The starting design is a 125-residue nanobody set against ATPase P from Limnochorda pilosa, in a sequence that may represent just one domain of the protein.

Target: MAEVRIGLGGMSCPSCAPTIERALGEIPGVGTASVNFTVEQATVRFDPERTETQAVVHVVEEMGYTARRARAWLKLGGMSGASCAQTPPRG

Starting nanobody: DVQLVESGGGLVQPGGSLRLSCAASGRSISLTPMGWFRQAPGKEREFVVAINYKGRTEDAVSLEGRFTISRDNAKNTVYLQINSLRPEDTAVYYCASSAAVLPRDYDNEKEYDYWGQGTLVTVSS

This is the structural model for those sequences.
Amino acid sequence: MAEVRIGLGGMSCPSCAPTIERALGEIPGVGTASVNFTVEQATVRFDPERTETQAVVHVVEEMGYTARRARAWLKLGGMSGASCAQTPPRG
Amino acid sequence: DVQLVESGGGLVQPGGSLRLSCAASGRSISLTPMGWFRQAPGKEREFVVAINYKGRTEDAVSLEGRFTISRDNAKNTVYLQINSLRPEDTAVYYCASSAAVLPRDYDNEKEYDYWGQGTLVTVSS
Repeated sequence: MAEVRIGLGGMSCPSCAPTIERALGEIPGVGTASVNFTVEQATVRFDPERTETQAVVHVVEEMGYTARRARAWLKLGGMSGASCAQTPPRG
Repeated sequence: DVQLVESGGGLVQPGGSLRLSCAASGRSISLTPMGWFRQAPGKEREFVVAINYKGRTEDAVSLEGRFTISRDNAKNTVYLQINSLRPEDTAVYYCASSAAVLPRDYDNEKEYDYWGQGTLVTVSS
């Protein structure tokens, strides 16, 4: 099993979390999906021979939410700030 | 329990067009590859066209682009548009679905876990 953490944008109410969890759990090859509304993050465990991270991102975006790979911040820890540099101080 | 039911087959004249439907139930088809295969009398079943969850398609080169797959996720239905029909297109057409998001070969029937009963297309001469 592989695990991915996806940041979720556009969650306007707590009921979004179980809706997203259900949709992610229906992806073939996903074992568990957990959405935390407070930190706006999905944690998904899946079989990498049956599915892929892009299928998780695809479902999130088809539902109308923004998907950001939270695991990527561990890869970006001081090495690349390009995504973080887009933080909107103006908005 | 996934069920696939093809419809839309029938008798058509050469040069005509036909759209086949494959209604799925028991599971959403939006996230797995869907494919069309066909079997002419006395021949082995052969690949026609497939579509993945991103909407990317792959078709059999020998069919010269005359076969187009599309998917309507709201209706849980896949379509096969057949244009410029020829007598050699006479066959039973089968809809198939994979149980996985990532099959290795879209044209390999062993990558598909669920199959419909087929619908007969006859092209008159």

Every structure and binding outcome here is a computed prediction, not a measurement. Residues are numbered sequentially along each chain, without an antibody numbering scheme.

All three binding loops reach the target. In CDR1, L31 rests on the target's I27 and V59, and T32 on its P28. In CDR2, Y53 lies along a target helix at Q54, A55 and H58. CDR3 residues 99 to 102 follow the target loop from R50 to E52, with backbone hydrogen bonds to R50. Each mutant is compared with the parent, the best design at that point.

## Mutant 1: L31→Y

Introducing L31→Y in CDR1 is predicted to lower binding. The parent's leucine sits on the target's I27 and V59, a hydrophobic patch where a loop meets a helix. With tyrosine, the nanobody has no reliable placement, perhaps because the longer, stiffer side chain does not fit with the loops arranged as they are.

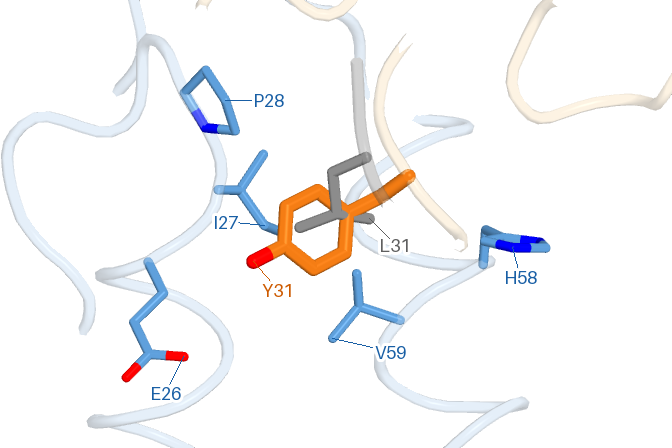
L31→Y beside the target's I27, P28 and V59, with the old side chain in gray, the new one in orange and target residues in blue. Throughout, dashed lines are the polar contacts of just the one model drawn; the text follows the consensus of the predictions, so the two can differ.

## Mutant 2: Y53→S

With Y53→S in CDR2, the nanobody is expected to bind less well. The tyrosine covers the target's Q54, A55 and H58, and hydrogen-bonds to E52 and the backbone of A55. The mutant's position is uncertain. Serine keeps a hydroxyl but likely lacks the reach and surface to replace the ring.

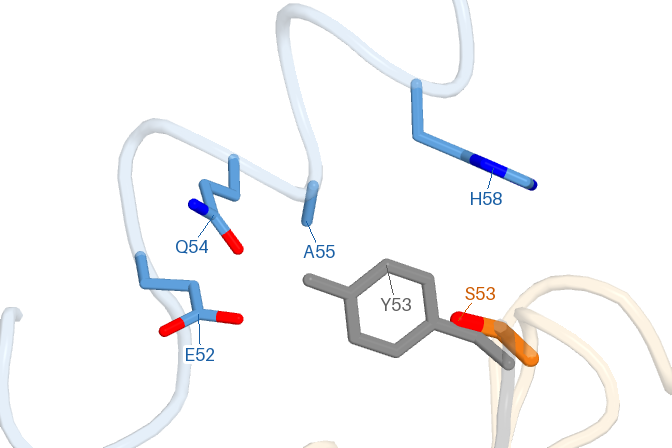
Y53→S laid onto the parent's pose, with the target's E52, Q54, A55 and H58.

## Mutant 3: A100→Q and V101→Q

The predicted consequence of A100→Q and V101→Q in CDR3 is weaker binding. In the parent, A100 leans on the target's R50, while V101 nestles against P28 and T51 and shares a backbone hydrogen bond with R50. No clear binding arrangement emerges for the mutant. Two long polar side chains may crowd this stretch, though their effects cannot be separated.

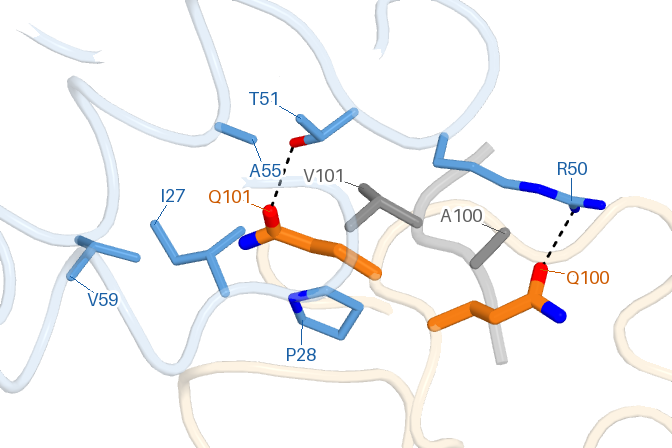
A100→Q and V101→Q near the target's P28, R50 and T51.

## Mutant 4: L31→F

Introducing L31→F should lower binding, according to the prediction. Phenylalanine is hydrophobic enough for the target's I27 and V59, yet it finds no dependable seat where leucine sat. Since it lacks tyrosine's hydroxyl and also loses, ring shape or bulk seems the likelier obstacle in this parent.

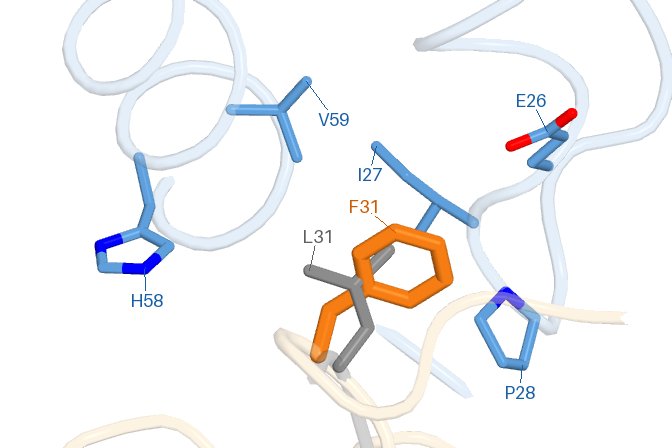
L31→F with the target's I27, P28 and V59.

## Mutant 5: V101→L

If V101→L is made in CDR3, the modelled binding gets worse. Valine fits against the target's P28 and T51 while its backbone pairs with R50. Leucine adds just one carbon, but the complex becomes poorly defined. The spot may need a short, branched side chain to keep the two backbones close.

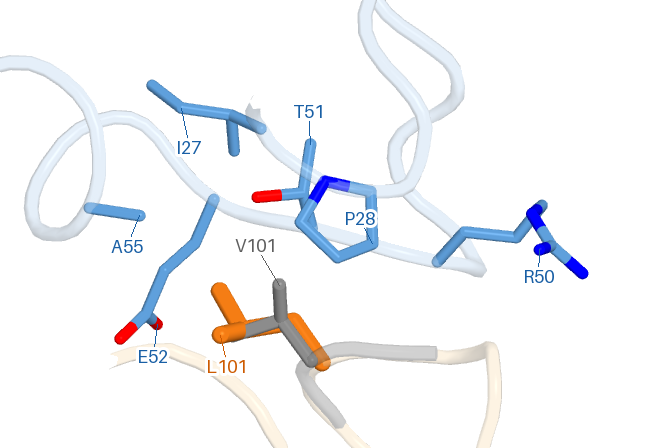
V101→L with the target's P28, R50 and T51.

## Mutant 6: K54→E

The computed consequence of K54→E in CDR2 is stronger binding. Lysine only grazes the target's E52 and Q54, and glutamate only grazes Q54, so these contacts do not explain the gain. The mutant becomes the parent, and in it L31 also touches the target's P28.

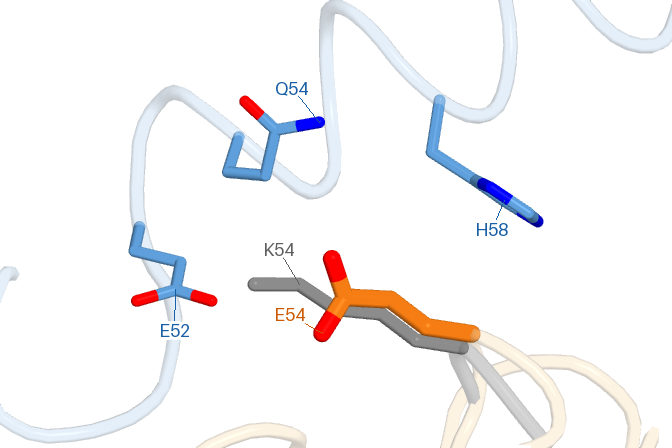
K54→E near the target's E52, Q54 and H58.

## Mutant 7: L31→Y with E54 in place

Introducing L31→Y into this parent is predicted to lower binding sharply. Leucine's contacts with the target's I27, P28 and V59 give way to an unresolved interface. The change in CDR2 apparently does not help CDR1 accommodate a ring.

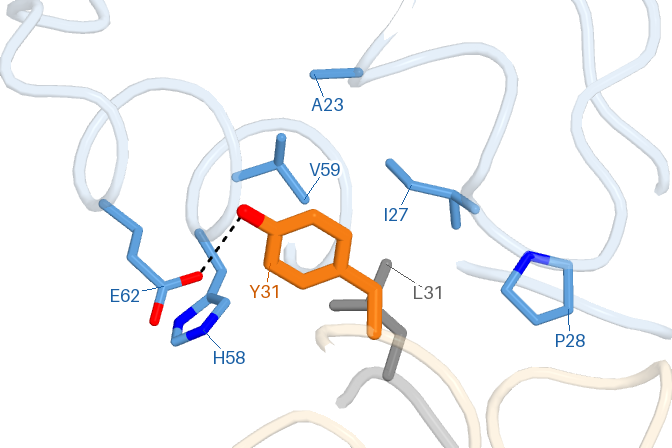
L31→Y among the target's I27, P28, V59 and E62.

## Mutant 8: L31→Y and L102→F

With L31→Y in CDR1 and L102→F in CDR3, the nanobody is expected to bind less well. The parent's L31 covers the hydrophobic patch, while L102 lies along the target's R50, T51 and E52, backbone bonded to R50. The mutant cannot be placed with any certainty. Tyrosine alone already loses, so this says little about phenylalanine except that it offers no rescue.

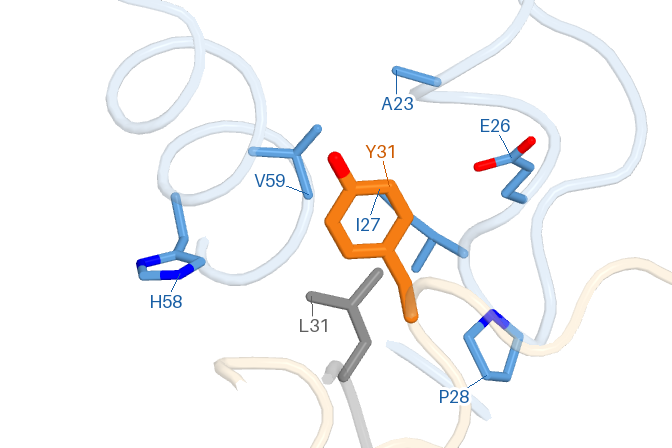
L31→Y with the target's E26, I27, P28 and V59.

## Mutant 9: R27→L

The predicted consequence of R27→L in CDR1 is much weaker binding. The arginine merely brushes the target's P28, yet without it the nanobody has no settled position. So faint a contact does not account for the loss. Arginine may help through loop shape or attraction to nearby acidic residues.

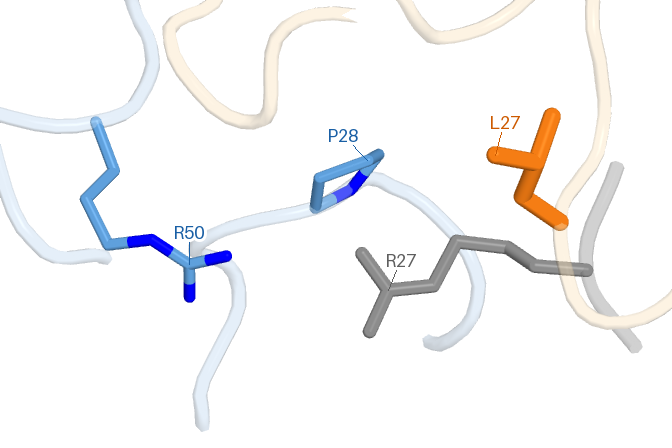
R27→L laid onto the parent's pose, with the target's P28 and R50.

## Mutant 10: Y53→K

Introducing Y53→K is expected to cut binding steeply. The parent's tyrosine hydrogen-bonds to the target's E52 and covers Q54, A55 and H58. Lysine could in principle pair with E52, but no convincing complex forms. A flexible, charged chain is probably a poor substitute for a flat ring on this helix.

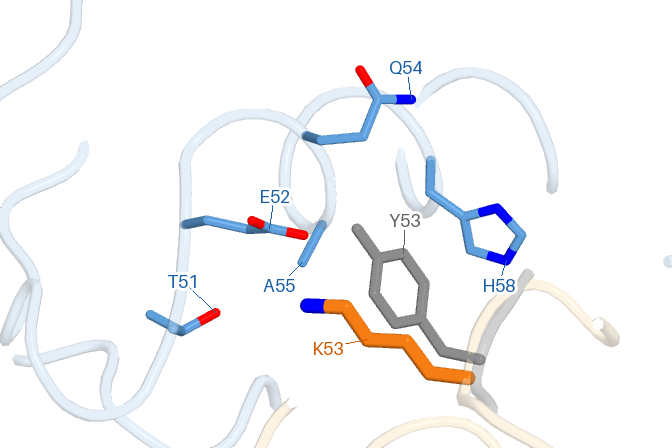
Y53→K laid onto the parent's pose, with the target's E52, Q54, A55 and H58.

## Mutant 11: L31→Y and A100→S

If L31→Y in CDR1 and A100→S in CDR3 are made together, the nanobody is predicted to bind better. Y31 keeps leucine's contacts with the target's I27 and V59, leaves P28, and extends to E26 and E62, hydrogen-bonding to the latter. S100 still rests on R50 and adds a hydrogen bond to its backbone.

The wider interface shifts too. The nanobody's R27 bonds to the backbone of the target's E26, S28 settles against E26, and E54 meets H58. Meanwhile T32 leaves P28, Y53 loses its bond to E52, and L102 loses its backbone bond with R50.

Tyrosine alone fared badly in this same parent, so serine changes the picture, plausibly by supporting an arrangement with room for the ring. Serine is not tested alone, so the gain belongs to the pair. Both mutations are carried forward.

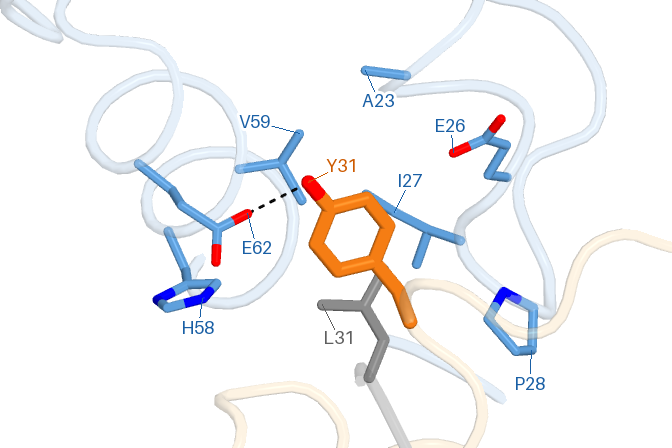
L31→Y with the target's E26, I27, V59 and E62.

## Mutant 12: Y53→L

The modelled consequence of Y53→L is far weaker binding. In this parent, tyrosine lies on the target's A55 and H58 without its earlier hydrogen bonds. Leucine keeps the hydrophobic character, but the placement becomes doubtful. Together with the serine and lysine results, this suggests that the broad aromatic face is what matters.

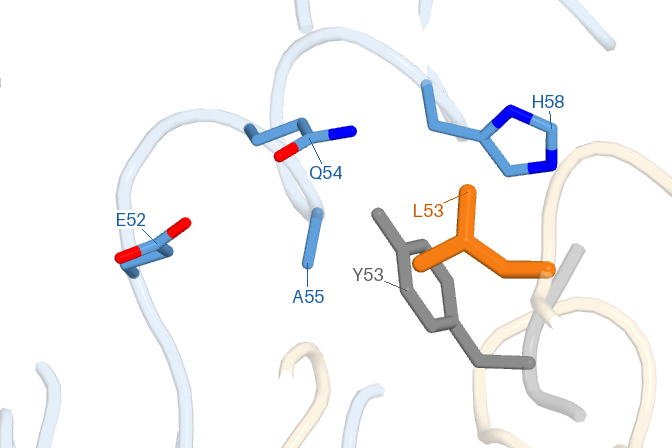
Y53→L with the target's Q54, A55 and H58.

## Mutant 13: S30→R

Introducing S30→R in CDR1 is predicted to raise binding. Serine hardly reaches the target's E26, whereas arginine forms a salt bridge with E62, the helix residue that Y31 also bonds to. A long, positive side chain seems well matched to this acidic edge. This mutant is the new parent.

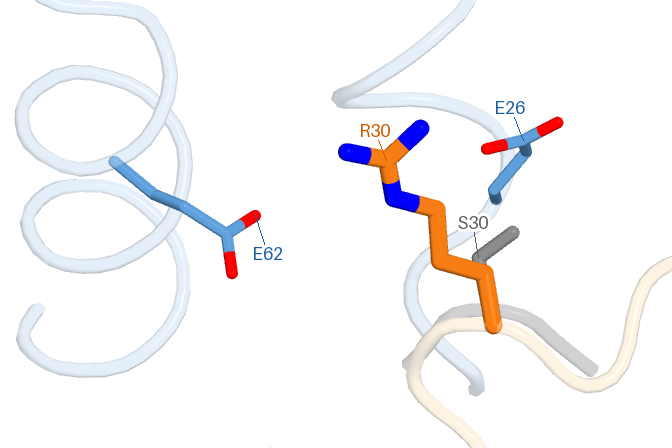
S30→R with the target's E26 and E62.

## Mutant 14: Y31→W and Y53→K

With Y31→W in CDR1 and Y53→K in CDR2, the nanobody is expected to bind far worse. The parent's Y31 spans the target's E26, I27, V59 and E62, and Y53 covers A55 and H58. Replacing both leaves no trustworthy arrangement. Tryptophan is bulkier and lacks the hydroxyl, but lysine was already costly in an earlier parent, so tryptophan's share is unknown.

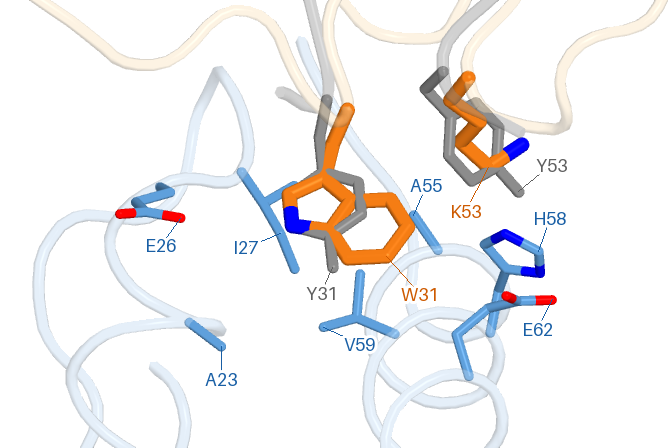
Y31→W and Y53→K with the target's I27, A55, H58, V59 and E62.

## Mutant 15: R30→S and E54→R

The computed consequence of R30→S in CDR1 and E54→R in CDR2 is much weaker binding. The mutations remove R30's salt bridge with the target's E62 and replace the glutamate lying against H58, leaving the interface ill defined. Mutant 11 sat well with serine at 30 and differs only at 54, which suggests that arginine is unwelcome there.

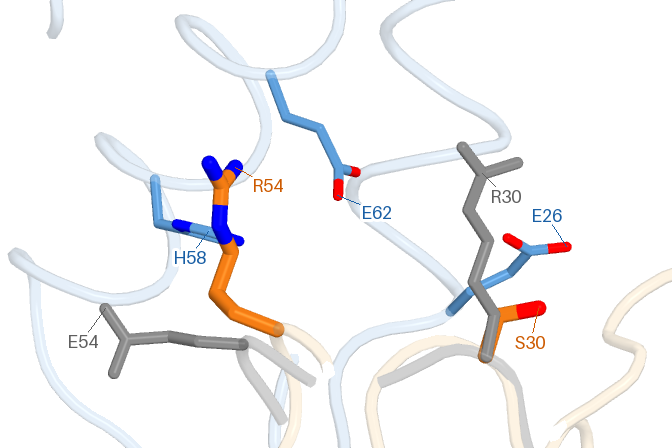
R30→S and E54→R laid onto the parent's pose, with the target's E26, H58 and E62.

## Mutant 16: R56→K

Introducing R56→K in CDR2 is predicted to leave binding about the same. Neither side chain makes lasting contact with the target, and the positive charge is preserved. The parent keeps its arginine.

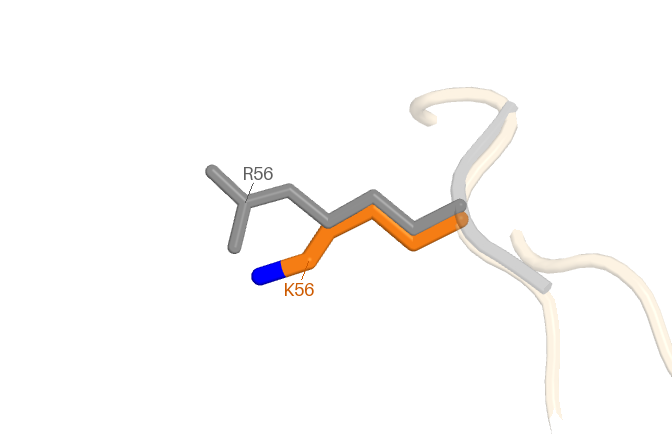
R56→K, with no target residue close enough to be drawn.

## What this target wants

The best design is mutant 13, carrying S30→R, L31→Y, K54→E and A100→S. It is predicted to bind far better than the start, with a confidently modelled interface.

Final nanobody: DVQLVESGGGLVQPGGSLRLSCAASGRSIRYTPMGWFRQAPGKEREFVVAINYEGRTEDAVSLEGRFTISRDNAKNTVYLQINSLRPEDTAVYYCASSASVLPRDYDNEKEYDYWGQGTLVTVSS

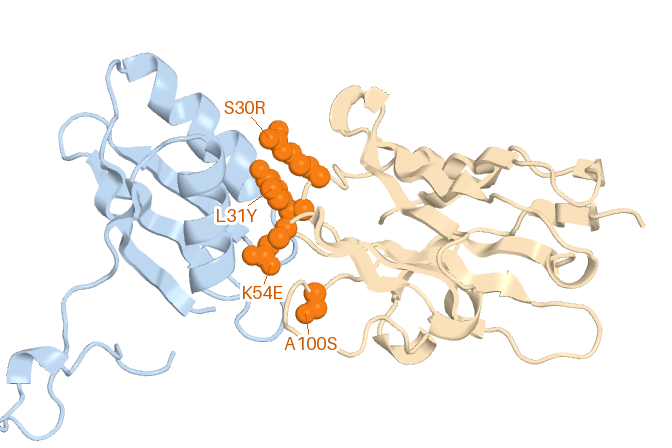
The whole final complex, with the target in pale blue, the nanobody in pale orange and side chains that differ from the start as orange spheres.

In CDR1, the predictions favor a tyrosine at 31 that covers the target's I27 and V59 and bonds to E62, with an arginine at 30 pairing with the same glutamate. That tyrosine pays off only alongside serine at 100. In CDR2, they favor tyrosine at 53 over A55 and H58, and glutamate at 54 rather than a positive residue.

In CDR3, they favor a close fit to the target's E49 to E52 loop: a small hydrogen-bonding serine at 100 and a compact valine at 101, with A99 and V101 bonding to R50 through their backbones, L102 lying along the loop and R104 bonding to the backbone of E49. The changes to avoid are removing the ring at 53, enlarging 101, putting a ring at 31 on its own, and trading R27 for leucine, however minor that arginine's contact looks.